# Fitting a nanobody to a DNA-binding protein from Oceanospirillaceae

The target, a DNA-binding protein from Oceanospirillaceae, presents a largely helical site where leucine and methionine side chains lie among acidic and basic ones. A binder has to cover nonpolar surface without cutting the neighboring charges off from water or a suitable partner.

Target sequence: MSTPLDRFLLLLEVEGVKLPWLEERTGIKRKRWATVKAGSVEMRAAETEALAKLWPEYGYWLATGEELPEAGQISPMTKREQKRLKPTPKAG

Starting nanobody (VHH): QVQLVESGGGLVQAEGSLRLSCLVSGDVDDLLLVGWYRQAPGKQREFVARILGDDDKDYADSVRGRFTISKDNSKKTLYLQMGSLQPEDTAVYYCRLYYPSVYWGQGTQVTVSS

In silico complex, binder last:
């Protein structure tokens, strides 16, 4: 089972965002993000909430580890896969 | 189906070195996020090292400076170079794949004698 930290790490890697960018968008200091990323401190609800506000489509997954596609709730990996599989009109 | 198989464990003298390998087989294109954990007798499994993407590495404080994590995506192999080994490093070492799901290897025993 993935942990909240696992999901944060996956989000960082898939979205390709840097901690200074995350500080600017969330108001949470990059040193705090860095200690969470390193596992030196526990990830807290405030960090999860901040990430969910930036990416509302990941809120359910960040909290639970599960997707709810019928409600538009996916993971960063699912979003990346959907972009990779560009829609092509089917002739036939 | 994803399988992780560790190798390279064994008995080594204190201050010695070992290199662990973890072969990932199955339908995995890239080792997006992978790491090493260990479990000593009577203790909880603990984080050792992880690599995110190509070159972002995290280490537990207890191994920083002595252990080096690396990977070879073309071989789907994760490595842990362990140096300056101490008896306290004695444990079963597990590799962990974080994506597409959490997978664990069966573990490889590392025993460091004084």
């Amino acid at each position: 089972m993935s942990t909240p930290l696992d999901r944060f790490l996956l989000l960082l890697e898939v979205e390709g965002v840097k901690l200074p960018w995350l500080e600017e968008r969330t108001g949470i200091k990059r040193k705090r993000w860095a200690t969470v990323k390193a596992g030196s401190v526990e990830m807290r609800a405030a960090e999860t909430e901040a990430l969910a506000k930036l990416w509302p489509e990941y809120g359910y997954w960040l909290a639970t580890g599960e997707e709810l596609p019928e409600a538009g709730q996916i993971s960063p990996m699912t979003k990346r896969e959907q972009k990779r599989l560009k829609p092509t009109p089917k002739a036939g | 189906q994803v399988q992780l198989v560790e190798s390279g464990g064994g008995l080594v003298q204190a201050e010695g070195s070992l290199r662990l390998s973890c072969l990932v087989s199955g339908d995995v294109d890239d080792l997006l996020l992978v790491g090493w954990y260990r479990q000593a007798p009577g203790k909880q499994r603990e984080f050792v090292a992880r690599i995110l993407g190509d070159d972002d590495k995290d280490y537990a404080d207890s191994v920083r400076g002595r252990f080096t994590i690396s990977k070879d995506n073309s071989k789907k192999t994760l490595y842990l170079q362990m140096g300056s080994l101490q008896p306290e490093d004695t444990a079963v070492y597990y590799c962990r794949l974080y994506y597409p799901s959490v997978y664990w290897g069966q573990g490889t025993q590392v025993t460091v004698s004084s």

All structures and binding effects described here are computed, and none is measured. Residues are numbered sequentially along each chain, not by an antibody scheme, and CDR1, CDR2 and CDR3 are the nanobody's binding loops. Each trial alters the running best, initially the starting design, and is compared with it.

## Trial 1: Leu33 to Asp

The binder's Leu33, in CDR1, rests against the target's Leu9 and Leu10. Changing it to Asp is strongly disfavored by the calculation, and the starting design stays.

The variant cannot be placed reliably on the target, so its contacts are unknown. A likely cause is the cost of pulling a carboxylate out of water and setting it against leucines, which cannot offset its charge.

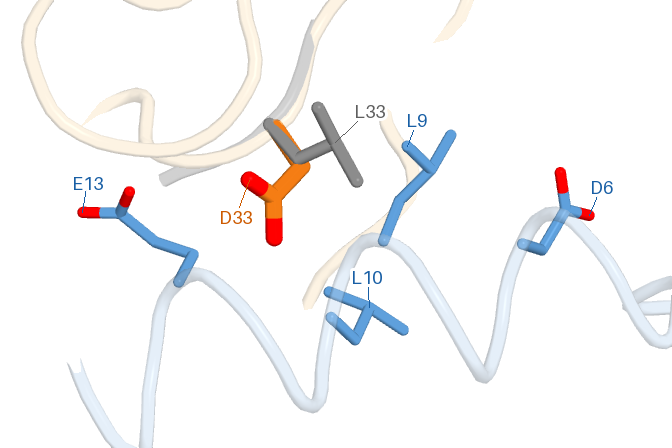
Leu33 to Asp, overlaid on the earlier design's pose, with the old side chain gray, the new one orange and the target's Asp6, Leu9, Leu10 and Glu13 blue. In every panel, a dashed line is a polar contact in that particular model; the description keeps to bonds found in a majority of the models.

## Trial 2: Pro100 to Phe

Pro100 in CDR3, which has no consistent contact with the target, becomes Phe. The variant is predicted to bind more tightly and becomes the running best.

Phe100 lies against the target's Met77, and the good match between an aromatic ring and methionine's polarizable side chain probably contributes. Contacts also shift elsewhere. The binder's Asp29 and Asp30 gain salt bridges to the target's Arg84 and Arg80, respectively, while its Asp58 loses one to target Lys37. Binder Leu32 takes over from Leu33 on target Leu10.

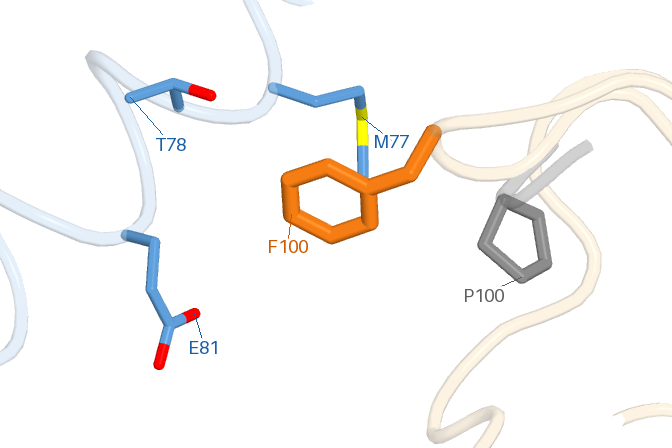
Pro100 to Phe, with the target's Met77, Thr78 and Glu81.

## Trial 3: Asp29 to Pro and Asp58 to Ala

Asp29 in CDR1, paired with the target's Arg84, becomes Pro, and Asp58 in CDR2, which grazes the target's Lys37 and Ala38, becomes Ala. The pair is favored by the calculation, and both substitutions are carried forward.

Pro29 only brushes target Glu81, and Ala58 target Ala38. The binder's Gly53 and Asp54 gain backbone hydrogen bonds to target Glu13, although this brings the two acids close. Those bonds or a stiffer CDR1 may account for the gain, but neither substitution can be credited alone.

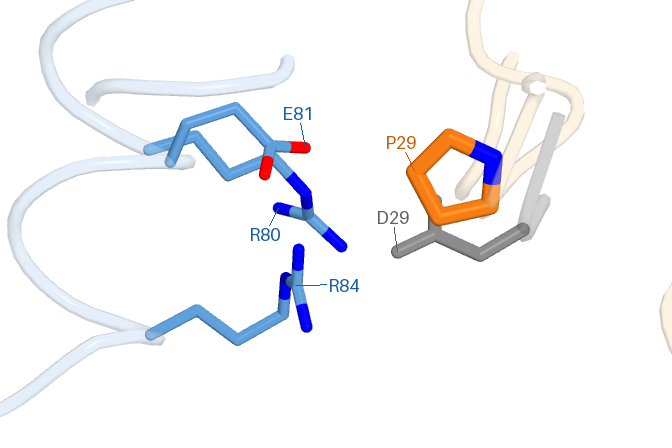
Asp29 to Pro, with the target's Arg80, Glu81 and Arg84.

## Trial 4: Phe100 to Ile

Ile replaces the binder's Phe100, which now covers the target's Met77 and Thr78. The substitution is expected to hurt, so Phe stays.

Ile100 keeps Met77 but trades Thr78 for Glu81 on the target. Among other shifts, binder Gly53 loses its hydrogen bond to target Glu13. Nonpolar character alone seems insufficient here, and a flat ring may fit better than a branched chain.

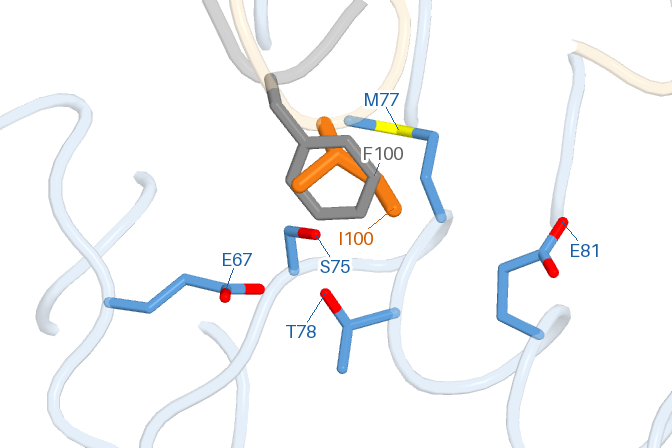
Phe100 to Ile, with the target's Glu67, Ser75, Met77, Thr78 and Glu81.

## Trial 5: Tyr99 to Asp and Phe100 to Ala

In CDR3, Tyr99 touches the target's Met77 and hydrogen bonds to its Glu81, while Phe100 touches its Met77 and Thr78. They become Asp and Ala, respectively. The variant is inferior by the score and is dropped.

Both new side chains hardly reach Met77, and binder Tyr98 leaves it as binder Leu32 moves in. Losing aromatic cover over the methionine is a plausible cause, though the two substitutions' shares cannot be separated.

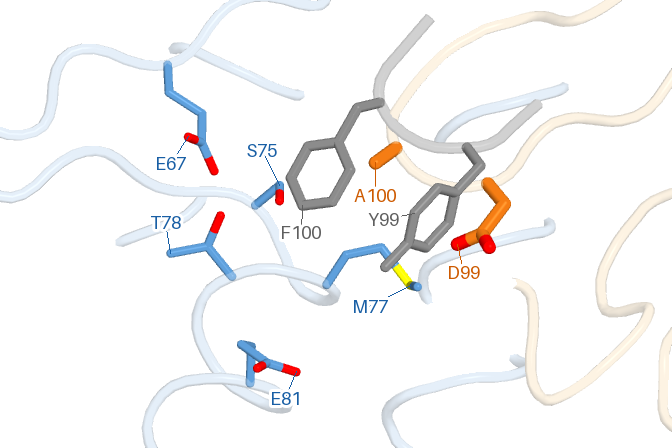
Tyr99 to Asp and Phe100 to Ala, with the target's Met77, Thr78 and Glu81.

## Trial 6: Asp56 to Leu

Asp56 in CDR2 forms a salt bridge with the target's Lys37. With Leu in its place, the design is predicted to bind more weakly, and Asp is retained.

Leu56 finds no lasting partner. The binder also loses the backbone hydrogen bonds from Gly53 and Asp54 to target Glu13, and Leu33's contact with target Leu9. The charge pair may therefore help position CDR2 as well as supplying attraction.

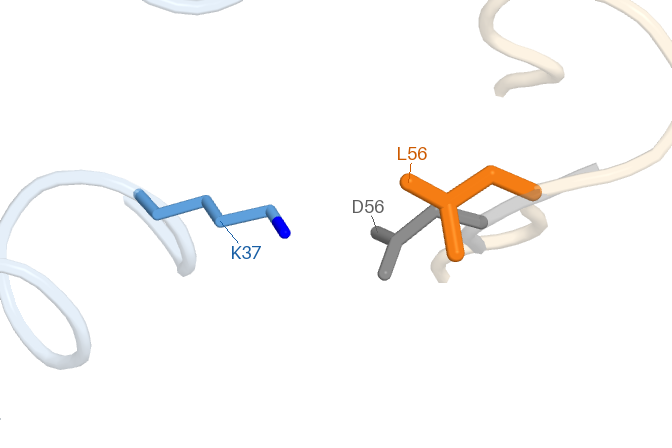
Asp56 to Leu, with the target's Lys37.

## Trial 7: Pro29 to Leu and Arg96 to Gly

Pro29 in CDR1, just within reach of target Glu81, becomes Leu, and Arg96 in CDR3, salt-bridged to target Asp6, becomes Gly. The combination is disfavored by the calculation, and neither substitution is kept.

Leu29 leans on target Arg84, but Gly96 makes no stable contact, and the CDR2 backbone bonds to target Glu13 disappear. Leaving Asp6 without its counter-charge could explain the result, although removing the proline may also contribute.

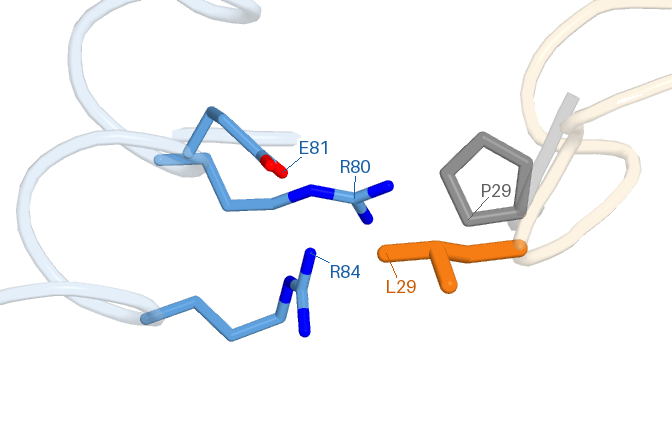
Pro29 to Leu, with the target's Arg80, Glu81 and Arg84.

## Trial 8: Tyr99 to His

His replaces the binder's Tyr99, which sits on target Met77 and hydrogen bonds to target Glu81. Predicted binding is about the same, and the running best keeps Tyr.

His99 holds the Met77 contact without the hydrogen bond. This suggests that a ring against the methionine matters more than the polar link to Glu81.

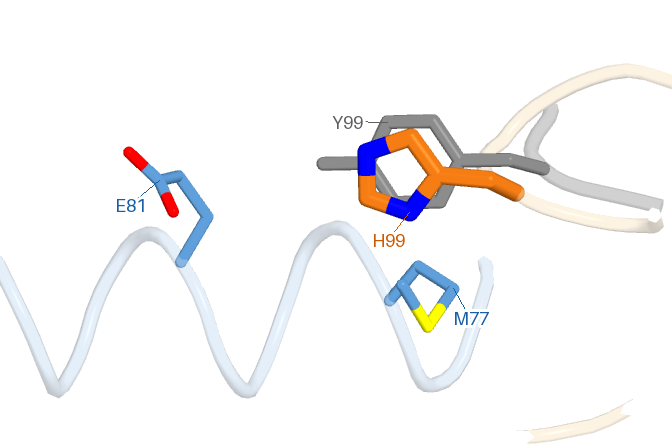
Tyr99 to His, with the target's Met77 and Glu81.

## Trial 9: Ser101 to Thr

Ser101 in CDR3, which has no regular partner on the target, becomes Thr. The calculation shows no real preference, so Ser remains.

Thr101 also stays clear of the target, where its extra methyl group presumably has little to gain or disturb.

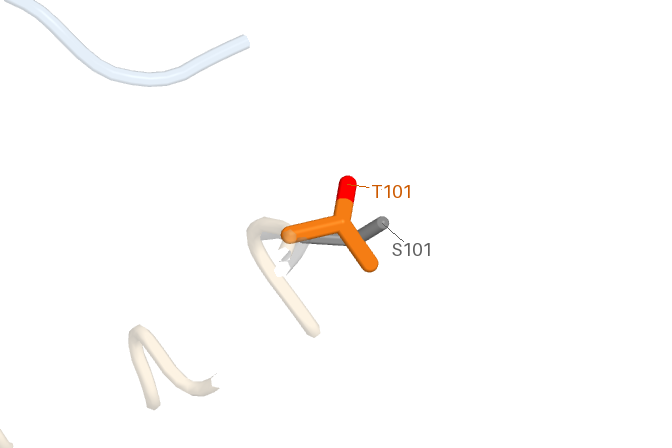
Ser101 to Thr, with no target residue near enough to be drawn.

## Trial 10: Tyr98 to Phe

Tyr98 in CDR3 contacts the target's Ser2, Asp6, Arg7, Leu10, Trp61 and Met77, with hydrogen bonds to Ser2 and Trp61. Changing it to Phe is expected neither to help nor to hurt, and the running best is unchanged.

Phe98 loses the hydrogen bonds and the Met77 contact but keeps the remaining packing. The hydroxyl's bonds may only just repay the cost of removing it from water.

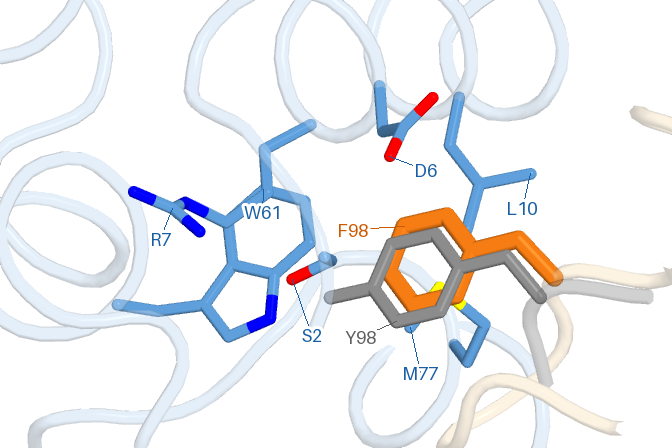
Tyr98 to Phe, with the target's Ser2, Asp6, Arg7, Leu10, Trp61 and Met77.

## Trial 11: Asp30 to Glu and Leu52 to Gly

Asp30 in CDR1, paired with target Arg80, becomes Glu, and Leu52 in CDR2, nestled against target Leu9, becomes Gly. This design is predicted to bind far more weakly and is set aside.

Glu30 preserves the salt bridge, whereas Gly52 leaves Leu9 and only skims target Glu13. Binder Asp54 turns from Glu13 to pair with target Lys18. Lost leucine packing and a looser loop are the likelier causes, but neither substitution is tested alone.

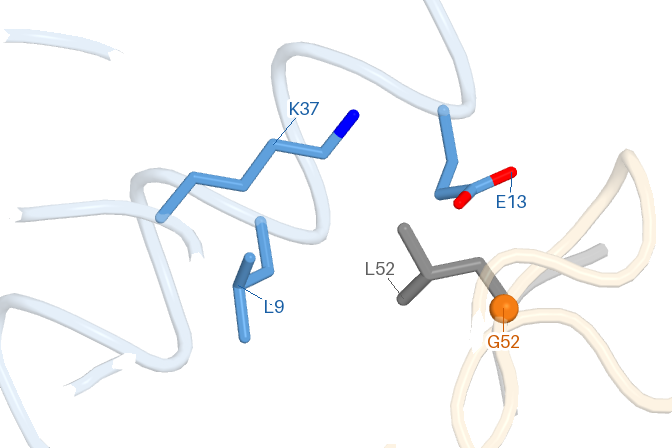
Leu52 to Gly, with the target's Leu9, Glu13 and Lys37.

## Trial 12: Asp54 to Glu

Asp54 in CDR2 lies against the target's Glu13 and makes a backbone hydrogen bond to it, despite their like charges. Lengthening it to Glu leaves the design about level by the score, and Asp stays.

Glu54 has only a marginal contact with Glu13. The backbone bonds to that residue are lost, as is binder Arg50's bond to the backbone of target Lys37. Reduced repulsion may offset these losses.

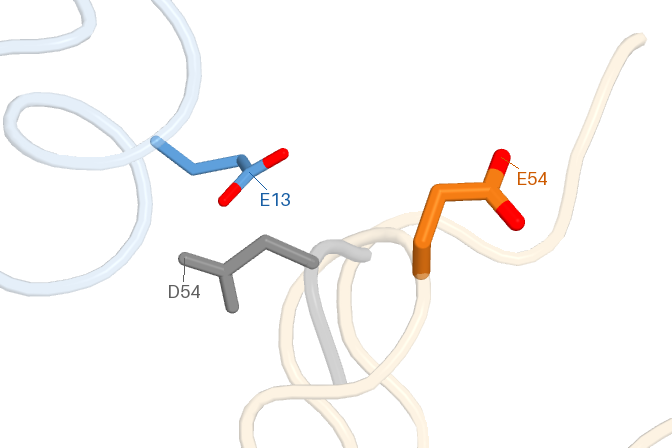
Asp54 to Glu, with the target's Glu13.

## Trial 13: Leu32 to Trp

Leu32 in CDR1, which touches the target's Leu10, Glu13 and Arg80, becomes Trp. The variant is far inferior by the score, so Leu is retained.

Trp32 keeps those partners and adds the target's Val14 and Met77, while binder Tyr98 leaves Met77 and binder Asp54 no longer packs against Glu13. The contacts do not readily explain so large a drop. The bulky indole may crowd its neighbors or shield nearby charges from water.

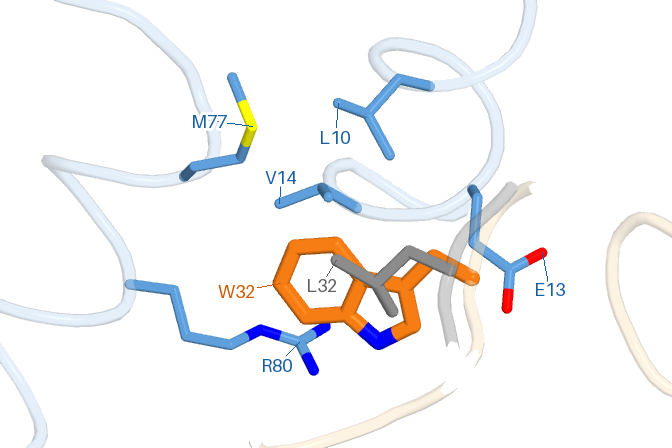
Leu32 to Trp, with the target's Leu10, Glu13, Val14, Met77 and Arg80.

## Trial 14: Phe100 to Tyr

Tyr replaces the binder's Phe100, which lies over the target's Met77 and Thr78. Predicted binding is essentially unchanged, and Phe stays.

Tyr100 keeps Met77 and hydrogen bonds to both the side chain and backbone of Thr78. Elsewhere, the binder's Tyr99 and Gly53 lose their bonds to target Glu81 and Glu13. With Phe and Tyr level and both Pro and Ile behind, the aromatic ring appears to be the useful feature.

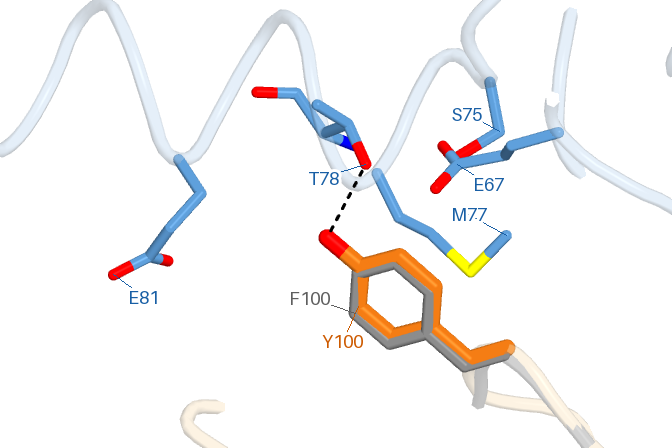
Phe100 to Tyr, with the target's Glu67, Ser75, Met77, Thr78 and Glu81.

## Trial 15: Pro29 to Arg and Arg50 to Tyr

Pro29 in CDR1, lightly touching target Glu81, becomes Arg. Arg50 in CDR2, which contacts target Leu9 and hydrogen bonds to the backbone of target Lys37, becomes Tyr. Together the substitutions are expected to hurt, and both are dropped.

Tyr50 reproduces the old contacts, but Arg29 presses against the target's similarly charged Arg84. Repulsion is a plausible cause, though an effect of Tyr50 cannot be excluded. The CDR2 backbone bonds to target Glu13 also vanish, as in the other variant that replaces Pro29.

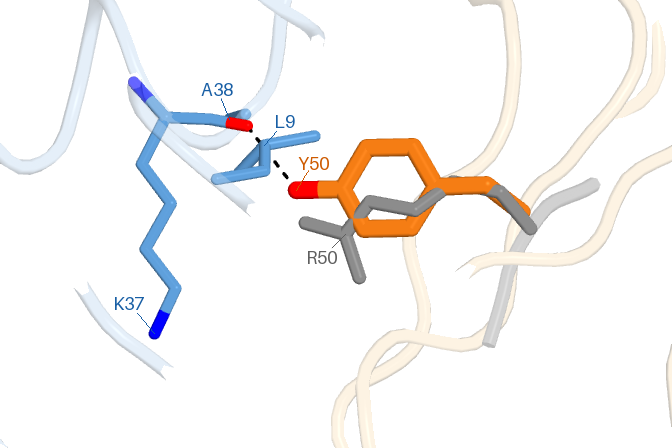
Arg50 to Tyr, with the target's Leu9, Lys37 and Ala38.

## Trial 16: Tyr98 to Val

Val replaces the binder's Tyr98, which hydrogen bonds to the target's Ser2 and Trp61 and also touches its Asp6, Arg7, Leu10 and Met77. The variant is superior by the score and becomes the running best.

Val98 contacts only Asp6 and Leu10, and binder Leu33 returns to Leu10. Binder Arg50 leaves target Leu9, and binder Tyr99 loses its bond to target Glu81. Since removing just the hydroxyl is neutral, the gain probably comes from replacing the ring with a compact side chain, which may let neighbors settle around Leu10.

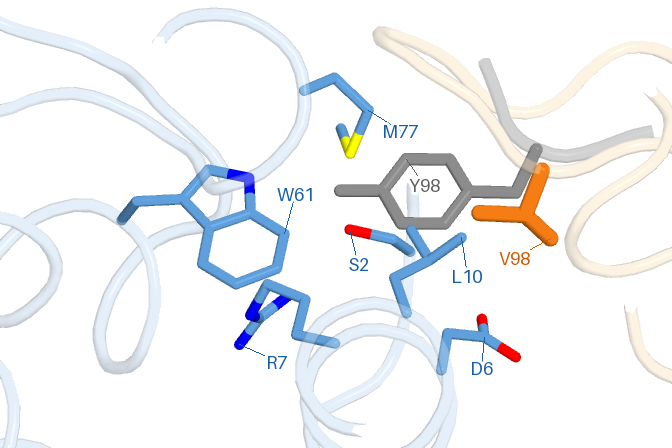
Tyr98 to Val, with the target's Ser2, Asp6, Arg7, Leu10, Trp61 and Met77.

## The resulting design

The overall best comes from trial 16 and carries Asp29 to Pro, Asp58 to Ala, Tyr98 to Val and Pro100 to Phe. It is predicted to bind far more tightly than the starting design, and its interface is modelled with confidence.

Final sequence: QVQLVESGGGLVQAEGSLRLSCLVSGDVPDLLLVGWYRQAPGKQREFVARILGDDDKAYADSVRGRFTISKDNSKKTLYLQMGSLQPEDTAVYYCRLVYFSVYWGQGTQVTVSS

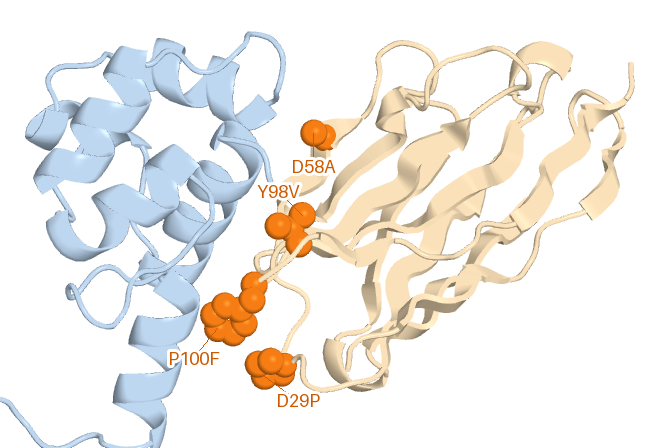
The whole final complex, with the target pale blue, the binder pale orange and the side chains that differ from the start as orange spheres.

## What this target wants from a binder

The predictions favor moderately sized aliphatic side chains over the target's Leu9 and Leu10, supplied by the binder's Leu32, Leu33, Leu52 and Val98. Over the target's Met77 they favor rings: Phe or Tyr at binder position 100, and Tyr or His at 99.

Around these patches, the favored design pairs opposite charges: binder Asp56 with target Lys37, binder Arg96 with target Asp6, and binder Asp30 with target Arg80. Only the first is tested by a single substitution. CDR2 adds backbone hydrogen bonds to target Glu13. The binder's Pro29 and Ala58 are supported only as a pair, and its positions 54 and 101 tolerate conservative changes.

On the binder, the predictions argue against Asp at 33, Trp at 32, Leu at 56 and Ile at 100. Less certainly, because the substitutions come in pairs, they argue against Gly at 52 or 96, Arg at 29, and removing the rings at 99 and 100 together. Overall, they favor side chains matched to each patch in size and charge over those that simply add contacts or hydrogen bonds.